Engineer: The target is a bacterial RimM N-terminal domain-containing protein: MSLISIGIVQKPHGVRGELKIFPKTDFIKERFKKGQVVQFQLNGKTTELVIETTRMHKGSVLIKFEGLNSLNDVEFFHKGELFVPRDEMHELPRR

The starting nanobody, numbered sequentially, is: QVQLQESGGGLVQAGGSLRLSCAVSGITFDIPLMYWYRQAPGKQRELVAIISNSGRTKYADSAKGRFTISRDNTKNTVYLQMDNLKPEDTAVYYCNALIRGEQYWGQGTQVTVSS

Predicted complex (target, then binder):
Amino acid sequence: MSLISIGIVQKPHGVRGELKIFPKTDFIKERFKKGQVVQFQLNGKTTELVIETTRMHKGSVLIKFEGLNSLNDVEFFHKGELFVPRDEMHELPRR
Amino acid sequence: QVQLQESGGGLVQAGGSLRLSCAVSGITFDIPLMYWYRQAPGKQRELVAIISNSGRTKYADSAKGRFTISRDNTKNTVYLQMDNLKPEDTAVYYCNALIRGEQYWGQGTQVTVSS
């Protein structure tokens, strides 16, 4: 299965589970929408996460994942990379 | 130590149902995210369903409408109700918990769906 990188986790933002993301895509609204399942990779391990919210804050992209509601839930995510499957719906923008 | 134990697998005719359970031990708090995965012979492990500690769920397309993930936090147990089973659902089913960035896996339970 082919994967496309969409961002790298930089650091937690606040204490309610938000993460500051360095985006690796120009299609932020499309790739980081609510309900999108992403693959999170860190230290050779892969985990599926579901995007709950995405917002812009002072020029930064902030993402919160469903179920991860505190700093403790996300404090070890630094340098993790977010991927989505390469698929035709995301690769065919002229529809 | 955190341990996950699946049960409830077995042999079932196509169109039938099974309920899988995953008991989690070694934990004194609610687990933020729990998962069911499956792996058929010769295939990569694939996500089936996700459930959060608040009960929000997400399903893979192959499971949507036929499978229901649920949890009982008082028993630290997650369930997968599988209805209208098809031969394609034949796989080893694994539960998984994500806790503070670490994944914990069960040993798996075999589900075999005969035509």

Analyst: Every structure and outcome here is a computed prediction rather than a measurement.

Engineer: Is the nanobody variant p.Pro32Gln + p.Leu98His + p.Glu102Tyr worse at binding than the starting sequence?

Analyst: Yes, it is predicted to be far worse, with no reliable placement on the target. In CDR3, Leu98 rests against target Thr47 and Glu102 forms a salt bridge with target Lys45, while Pro32 in CDR1 hardly participates. Losing a hydrophobic contact and a charge pair may explain the drop.

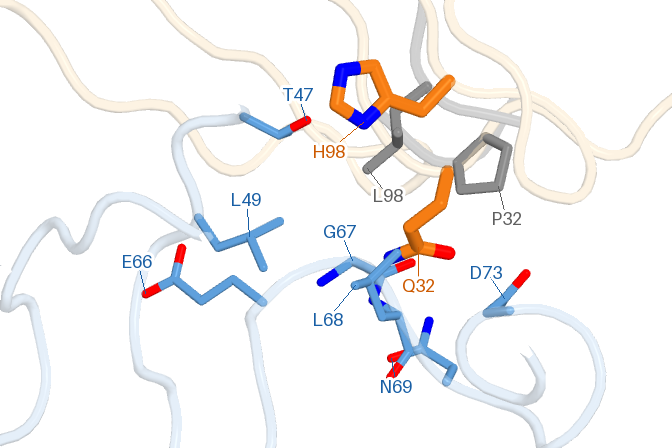
Mutations p.Pro32Gln + p.Leu98His are overlaid on the parent pose, with old side chains gray, new ones orange and target residues, including Thr47 and Leu68, blue. Only one of the repeated predictions is pictured each time, with dashes for its possible hydrogen bonds; a bond that most other predictions lack is treated as absent in the text.

Engineer: Is it correct to say that p.Tyr35Gly + p.Gly101Arg outperforms the parent sequence?

Analyst: Incorrect; it is predicted to underperform badly, with no dependable pose. Tyr35 in CDR1 lies against target Thr47 and Glu48 and hydrogen-bonds to the latter's backbone. Glycine removes that side chain, while arginine adds bulk where Gly101 grazes target Phe77. Either could be responsible.

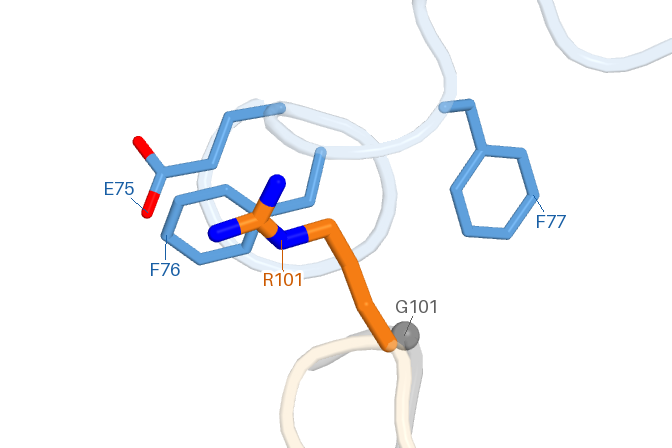
Mutation p.Gly101Arg is overlaid on the parent pose beside target Glu75, Phe76 and Phe77.

Engineer: How does p.Ser52Tyr + p.Arg56Leu + p.Gly101Ala look for binding?

Analyst: Poor; predicted binding deteriorates. Tyr52 in CDR2 gains a hydrogen bond to target Glu66, Ala101 meets target Phe76 and Phe77, and position 56 stays peripheral. However, binder Lys58 trades target Gly35 and Val37 for Glu66, and target Thr47 hydrogen-bonds to binder Tyr35 instead of Gln103. Those rearrangements may outweigh the gains.

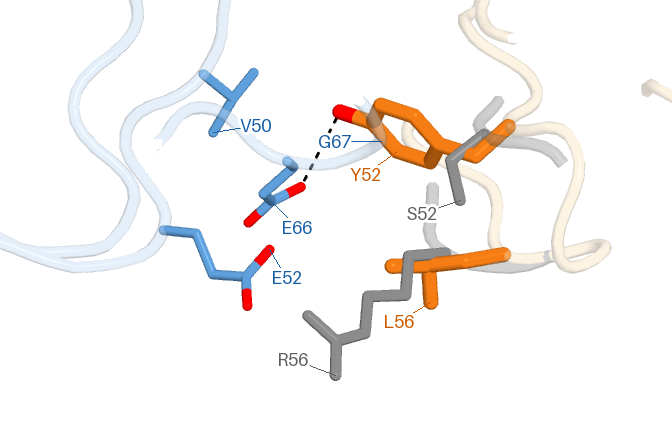
Mutations p.Ser52Tyr + p.Arg56Leu appear with target Glu66 and Gly67.

Engineer: True or false: p.Leu33Ile + p.Ile50Leu + p.Leu98Ile makes the nanobody a weaker binder.

Analyst: True, it is predicted to become much weaker, and its placement is uncertain. The original side chains contact target Leu68, Glu48 and Thr47, respectively. These swaps preserve hydrophobicity but move the branch points, suggesting that shape matters in at least one place.

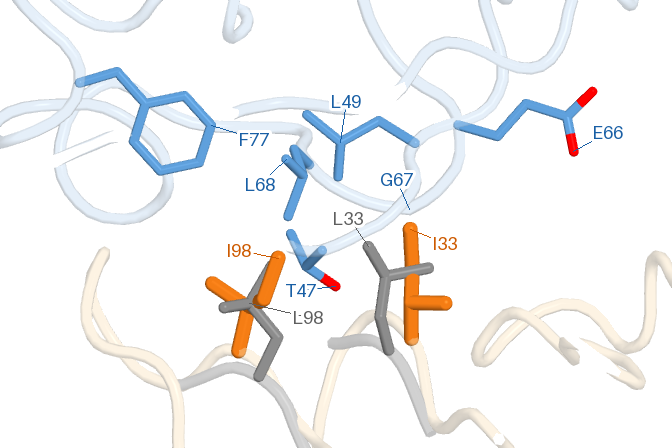
Mutations p.Leu33Ile + p.Leu98Ile appear with target Thr47, Leu49 and Leu68.

Engineer: Does p.Met34Tyr compromise recognition of the target?

Analyst: Yes, modelled recognition is severely compromised, leaving no convincing pose. Met34 in CDR1 has no persistent target contact, so the contacts do not explain this.

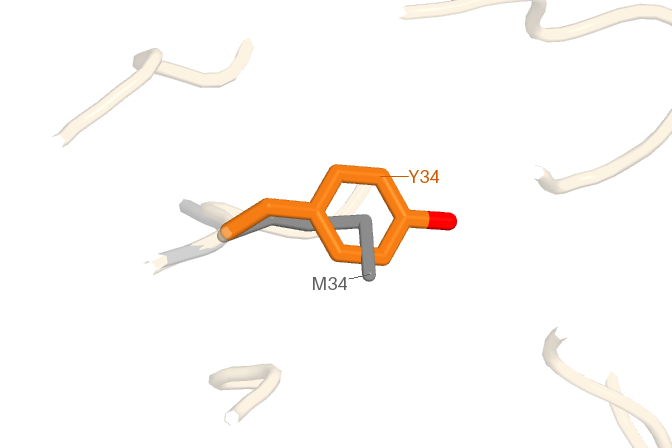
Mutation p.Met34Tyr is overlaid on the parent pose, with no target residue close enough to draw.

Engineer: Is p.Tyr35Phe + p.Leu98Asp worse at binding than the parent sequence?

Analyst: Yes, far worse in the prediction, which settles on no clear complex. Phenylalanine lacks the hydroxyl that probably bonds to the target's Glu48 backbone, and aspartate puts a charge where leucine meets target Thr47. This step cannot separate those possible costs.

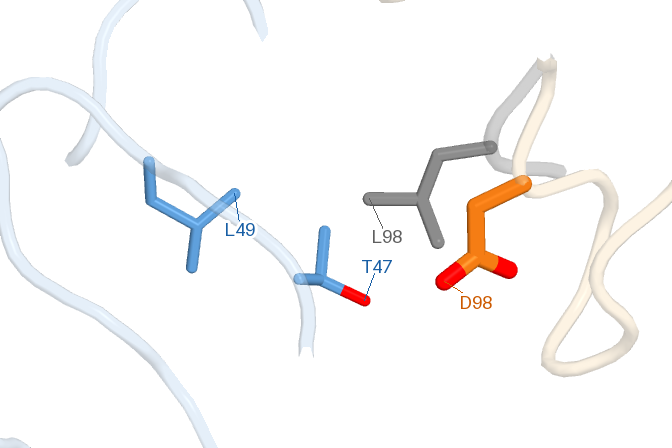
Mutation p.Leu98Asp is overlaid on the parent pose beside target Thr47 and Leu49.

Engineer: Is it correct to say that p.Lys58Arg outperforms the parent sequence?

Analyst: Incorrect; predicted performance is on par, so lysine stays. Lys58 in CDR2 hydrogen-bonds to the target's Gly35 backbone and lies against Val37 and Val50. Arginine keeps only Val50 but adds a salt bridge to target Glu66, while binder Tyr35 gains a hydrogen bond to target Thr47. The exchanges appear to cancel.

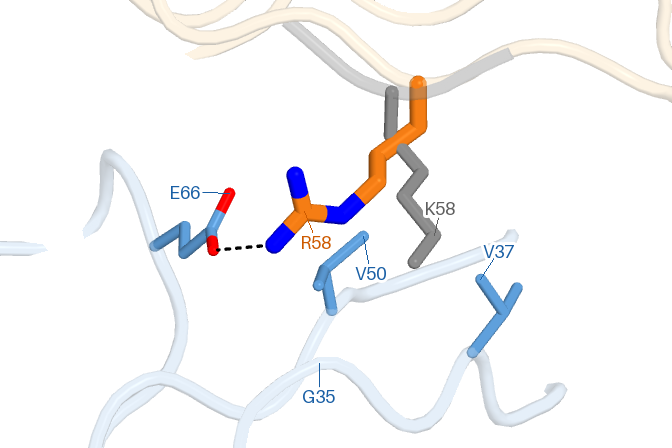
Mutation p.Lys58Arg appears with target Gly35, Val37, Val50 and Glu66.

Engineer: How does p.Ser52Asp + p.Arg56Gly look for binding?

Analyst: Poor; computed binding deteriorates sharply, without a trustworthy pose. Ser52 and Arg56 only brush target Gly67 and Glu66, respectively. Adding a negative charge and removing a positive one near that glutamate may create repulsion.

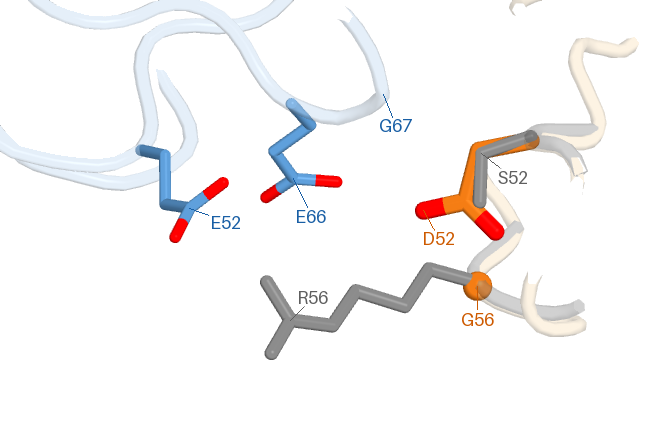
Mutations p.Ser52Asp + p.Arg56Gly are overlaid on the parent pose beside target Glu52, Glu66 and Gly67.

Engineer: True or false: p.Leu33Ile + p.Asn53Arg + p.Lys58Tyr weakens binding.

Analyst: True, predicted binding is far weaker and the pose is unresolved. Asn53 contributes little contact, but Leu33 meets target Leu68 and Lys58 bonds to target Gly35. Disturbing those two could be costly, though no mutation is isolated.

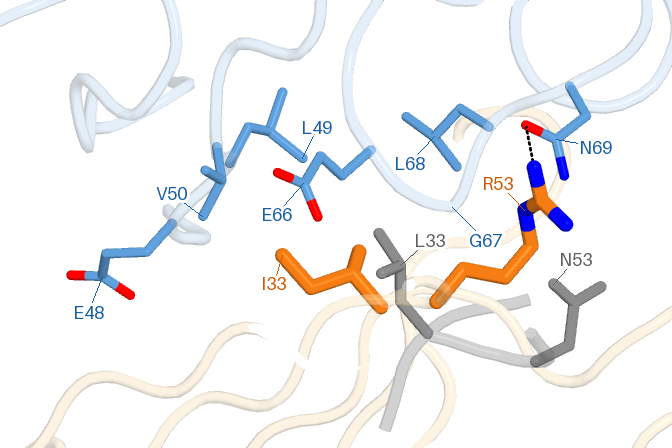
Mutations p.Leu33Ile + p.Asn53Arg appear with target Gly67, Leu68 and Asn69.

Engineer: Does p.Tyr35Lys + p.Gln103Asn compromise recognition?

Analyst: Yes, predicted recognition suffers greatly, with no reliable docking. Gln103 in CDR3 hydrogen-bonds to target Thr47 and the Thr46 backbone, which the shorter asparagine may not reach. Flexible lysine may also substitute poorly for the Tyr35 ring.

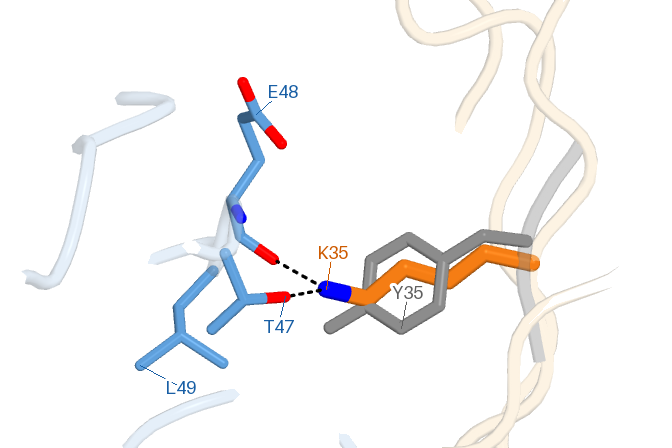
Mutation p.Tyr35Lys appears with target Thr47, Glu48 and Leu49.

Engineer: Is p.Tyr35Thr + p.Gly101Glu worse at binding than the parent sequence?

Analyst: Yes, it is expected to be much worse, and no firm pose emerges. Threonine may be too short to reach the target's Glu48 backbone, while glutamate brings charge near target Phe77. The starting design remains the parent sequence.

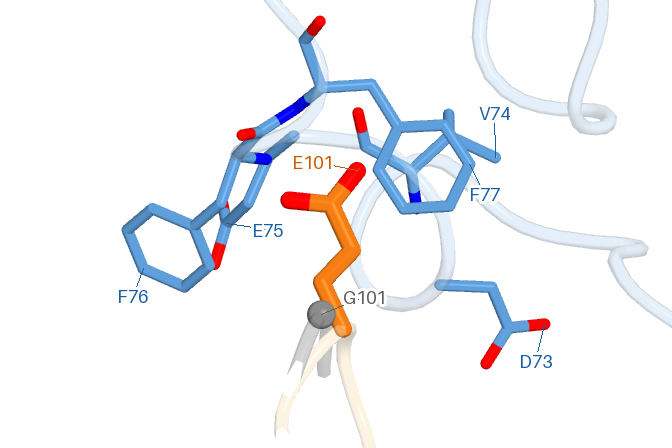
Mutation p.Gly101Glu is overlaid on the parent pose beside target Asp73, Glu75 and Phe77.

Engineer: Is it correct to say that p.Leu98Phe outperforms the parent sequence?

Analyst: Correct; it is predicted to bind better and is carried forward. Leucine contacts only target Thr47, whereas phenylalanine also reaches target Phe40, Leu49 and Phe77. The larger aromatic side chain seems to fill a hydrophobic patch, and as the only mutation it earns the credit.

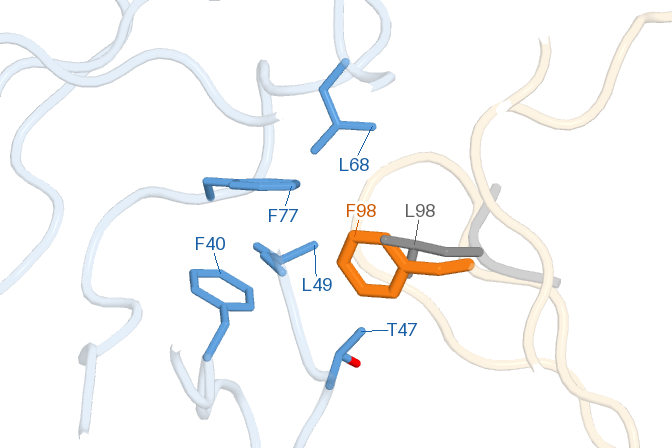
Mutation p.Leu98Phe appears with target Phe40, Thr47, Leu49, Leu68 and Phe77.

Engineer: How does p.Tyr35His + p.Asn53Arg look for binding?

Analyst: Promising: predicted binding improves, and both join the parent sequence. His35 gives up tyrosine's packing but preserves the hydrogen bond to the target's Glu48 backbone. Where Asn53 only skims the surface, Arg53 bonds to the target's Gly67 backbone and forms a salt bridge with Asp73. Binder Ser52 gains contact with target Glu66, while binder Leu33 loses target Leu68. The new charge pair plausibly helps, but neither mutation is tested alone.

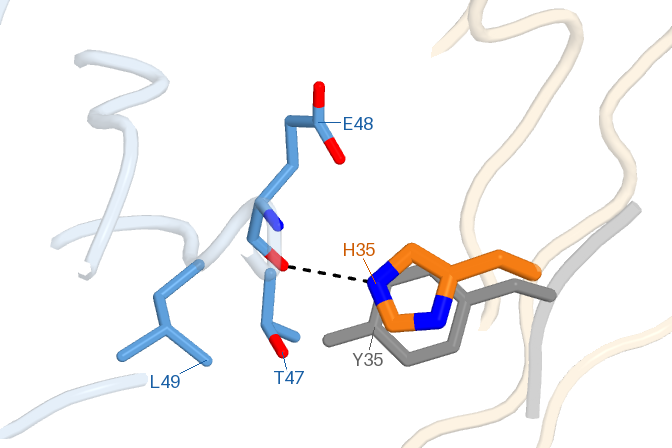
Mutation p.Tyr35His appears with target Thr47, Glu48 and Leu49.

Engineer: True or false: p.Phe29Ser + p.Met34Tyr + p.Arg56Thr makes the nanobody a weaker binder.

Analyst: False, it is predicted to become stronger, and all three are kept. In this parent sequence, Arg56 pairs with target Glu66 but sits near the positive target Lys34. Threonine hydrogen-bonds to that glutamate instead, probably relieving repulsion. Binder Phe98 also exchanges target Phe40 for Leu68. Positions 29 and 34 make no lasting contact before or after, so contacts cannot explain why Tyr34 is tolerated here after faring badly alone.

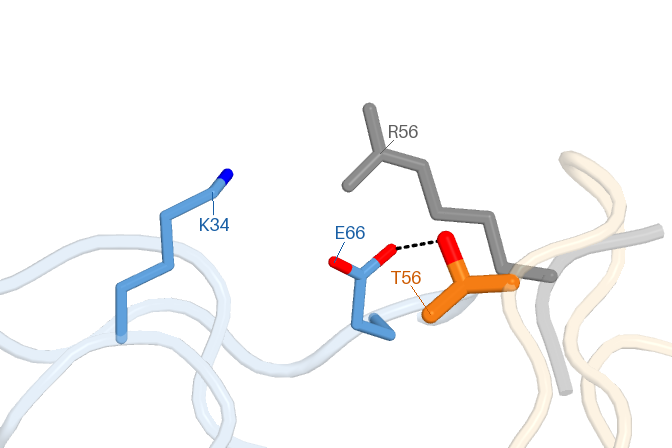
Mutation p.Arg56Thr appears with target Lys34 and Glu66.

Engineer: Does p.Ser52Thr + p.Thr56Gln + p.Glu102Asp compromise recognition?

Analyst: Yes, modelled recognition is compromised. Positions 52 and 56 still lie against target Glu66, but Gln56 lacks threonine's hydrogen bond. Position 102 only grazes target Lys45 either way. The missing bond is a plausible cause, even though binder Leu33 regains target Leu68.

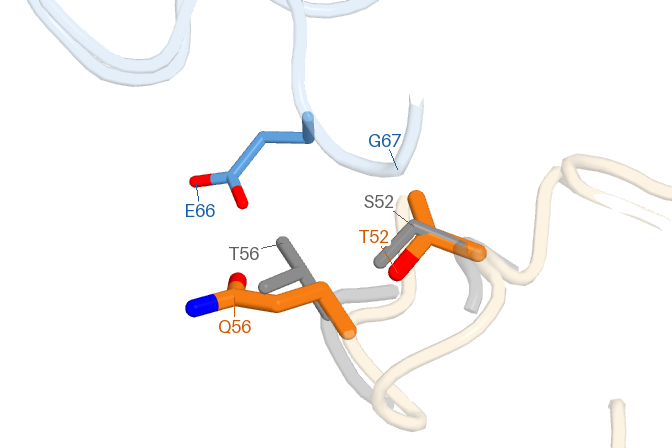
Mutations p.Ser52Thr + p.Thr56Gln appear with target Glu66 and Gly67.

Engineer: Is p.Phe98Thr + p.Arg100Lys + p.Gly101Ile worse at binding than the parent sequence?

Analyst: Yes, it is predicted to be far worse, with no credible placement. Threonine probably cannot cover the hydrophobic patch under Phe98. Lysine keeps the charge of Arg100 but may miss its salt bridge to target Glu75, and isoleucine may crowd target Asp73 and Phe77.

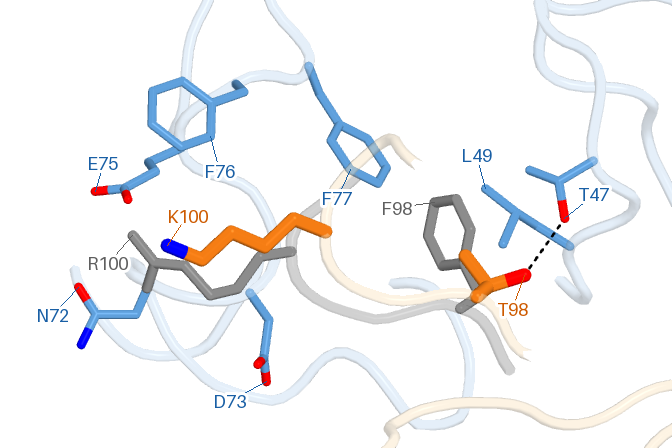
Mutations p.Phe98Thr + p.Arg100Lys appear with target Thr47, Leu49, Glu75 and Phe77.

Engineer: Which design is best overall?

Analyst: The one carrying p.Phe29Ser + p.Met34Tyr + p.Tyr35His + p.Asn53Arg + p.Arg56Thr + p.Leu98Phe, which has a confidently modelled interface and is predicted to bind far better than the start: QVQLQESGGGLVQAGGSLRLSCAVSGITSDIPLYHWYRQAPGKQRELVAIISRSGTTKYADSAKGRFTISRDNTKNTVYLQMDNLKPEDTAVYYCNAFIRGEQYWGQGTQVTVSS

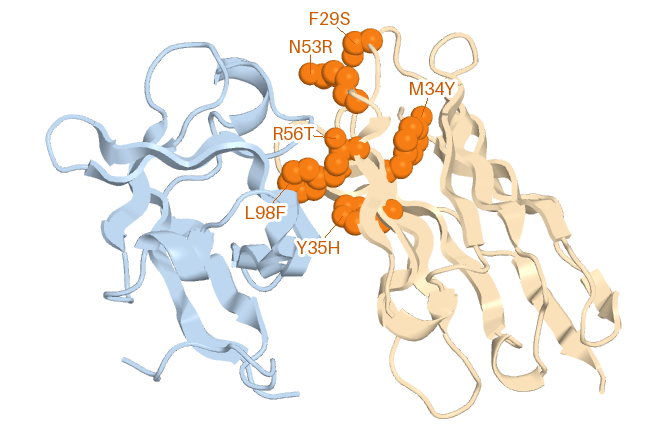
The final complex shows the target in pale blue and the binder in pale orange, with side chains that differ from the start as orange spheres.

Engineer: What does this target want from a binder?

Analyst: The predictions favor engaging the target strand around Glu48. Binder His35 bonds to that residue's backbone, framework Tyr37 adds another hydrogen bond, and binder Leu47 and Ile50 rest against it. Nearby, binder Gln103 bonds to target Thr46 and Thr47. The clearest single gain is an aromatic ring at binder position 98, over target Thr47, Leu49, Leu68 and Phe77.

Around that center, they favor binder Arg53 and Arg100 opposite target Asp73 and Glu75, a long basic side chain at 58, and a small neutral hydrogen-bonding residue at 56, near target Lys34 and Glu66.

They disfavor polar or beta-branched residues at binder position 98, side chains at 35 unlikely to keep the backbone bond, and added negative charge near target Glu66. Those cautions come from combined mutations, so each remains an inference.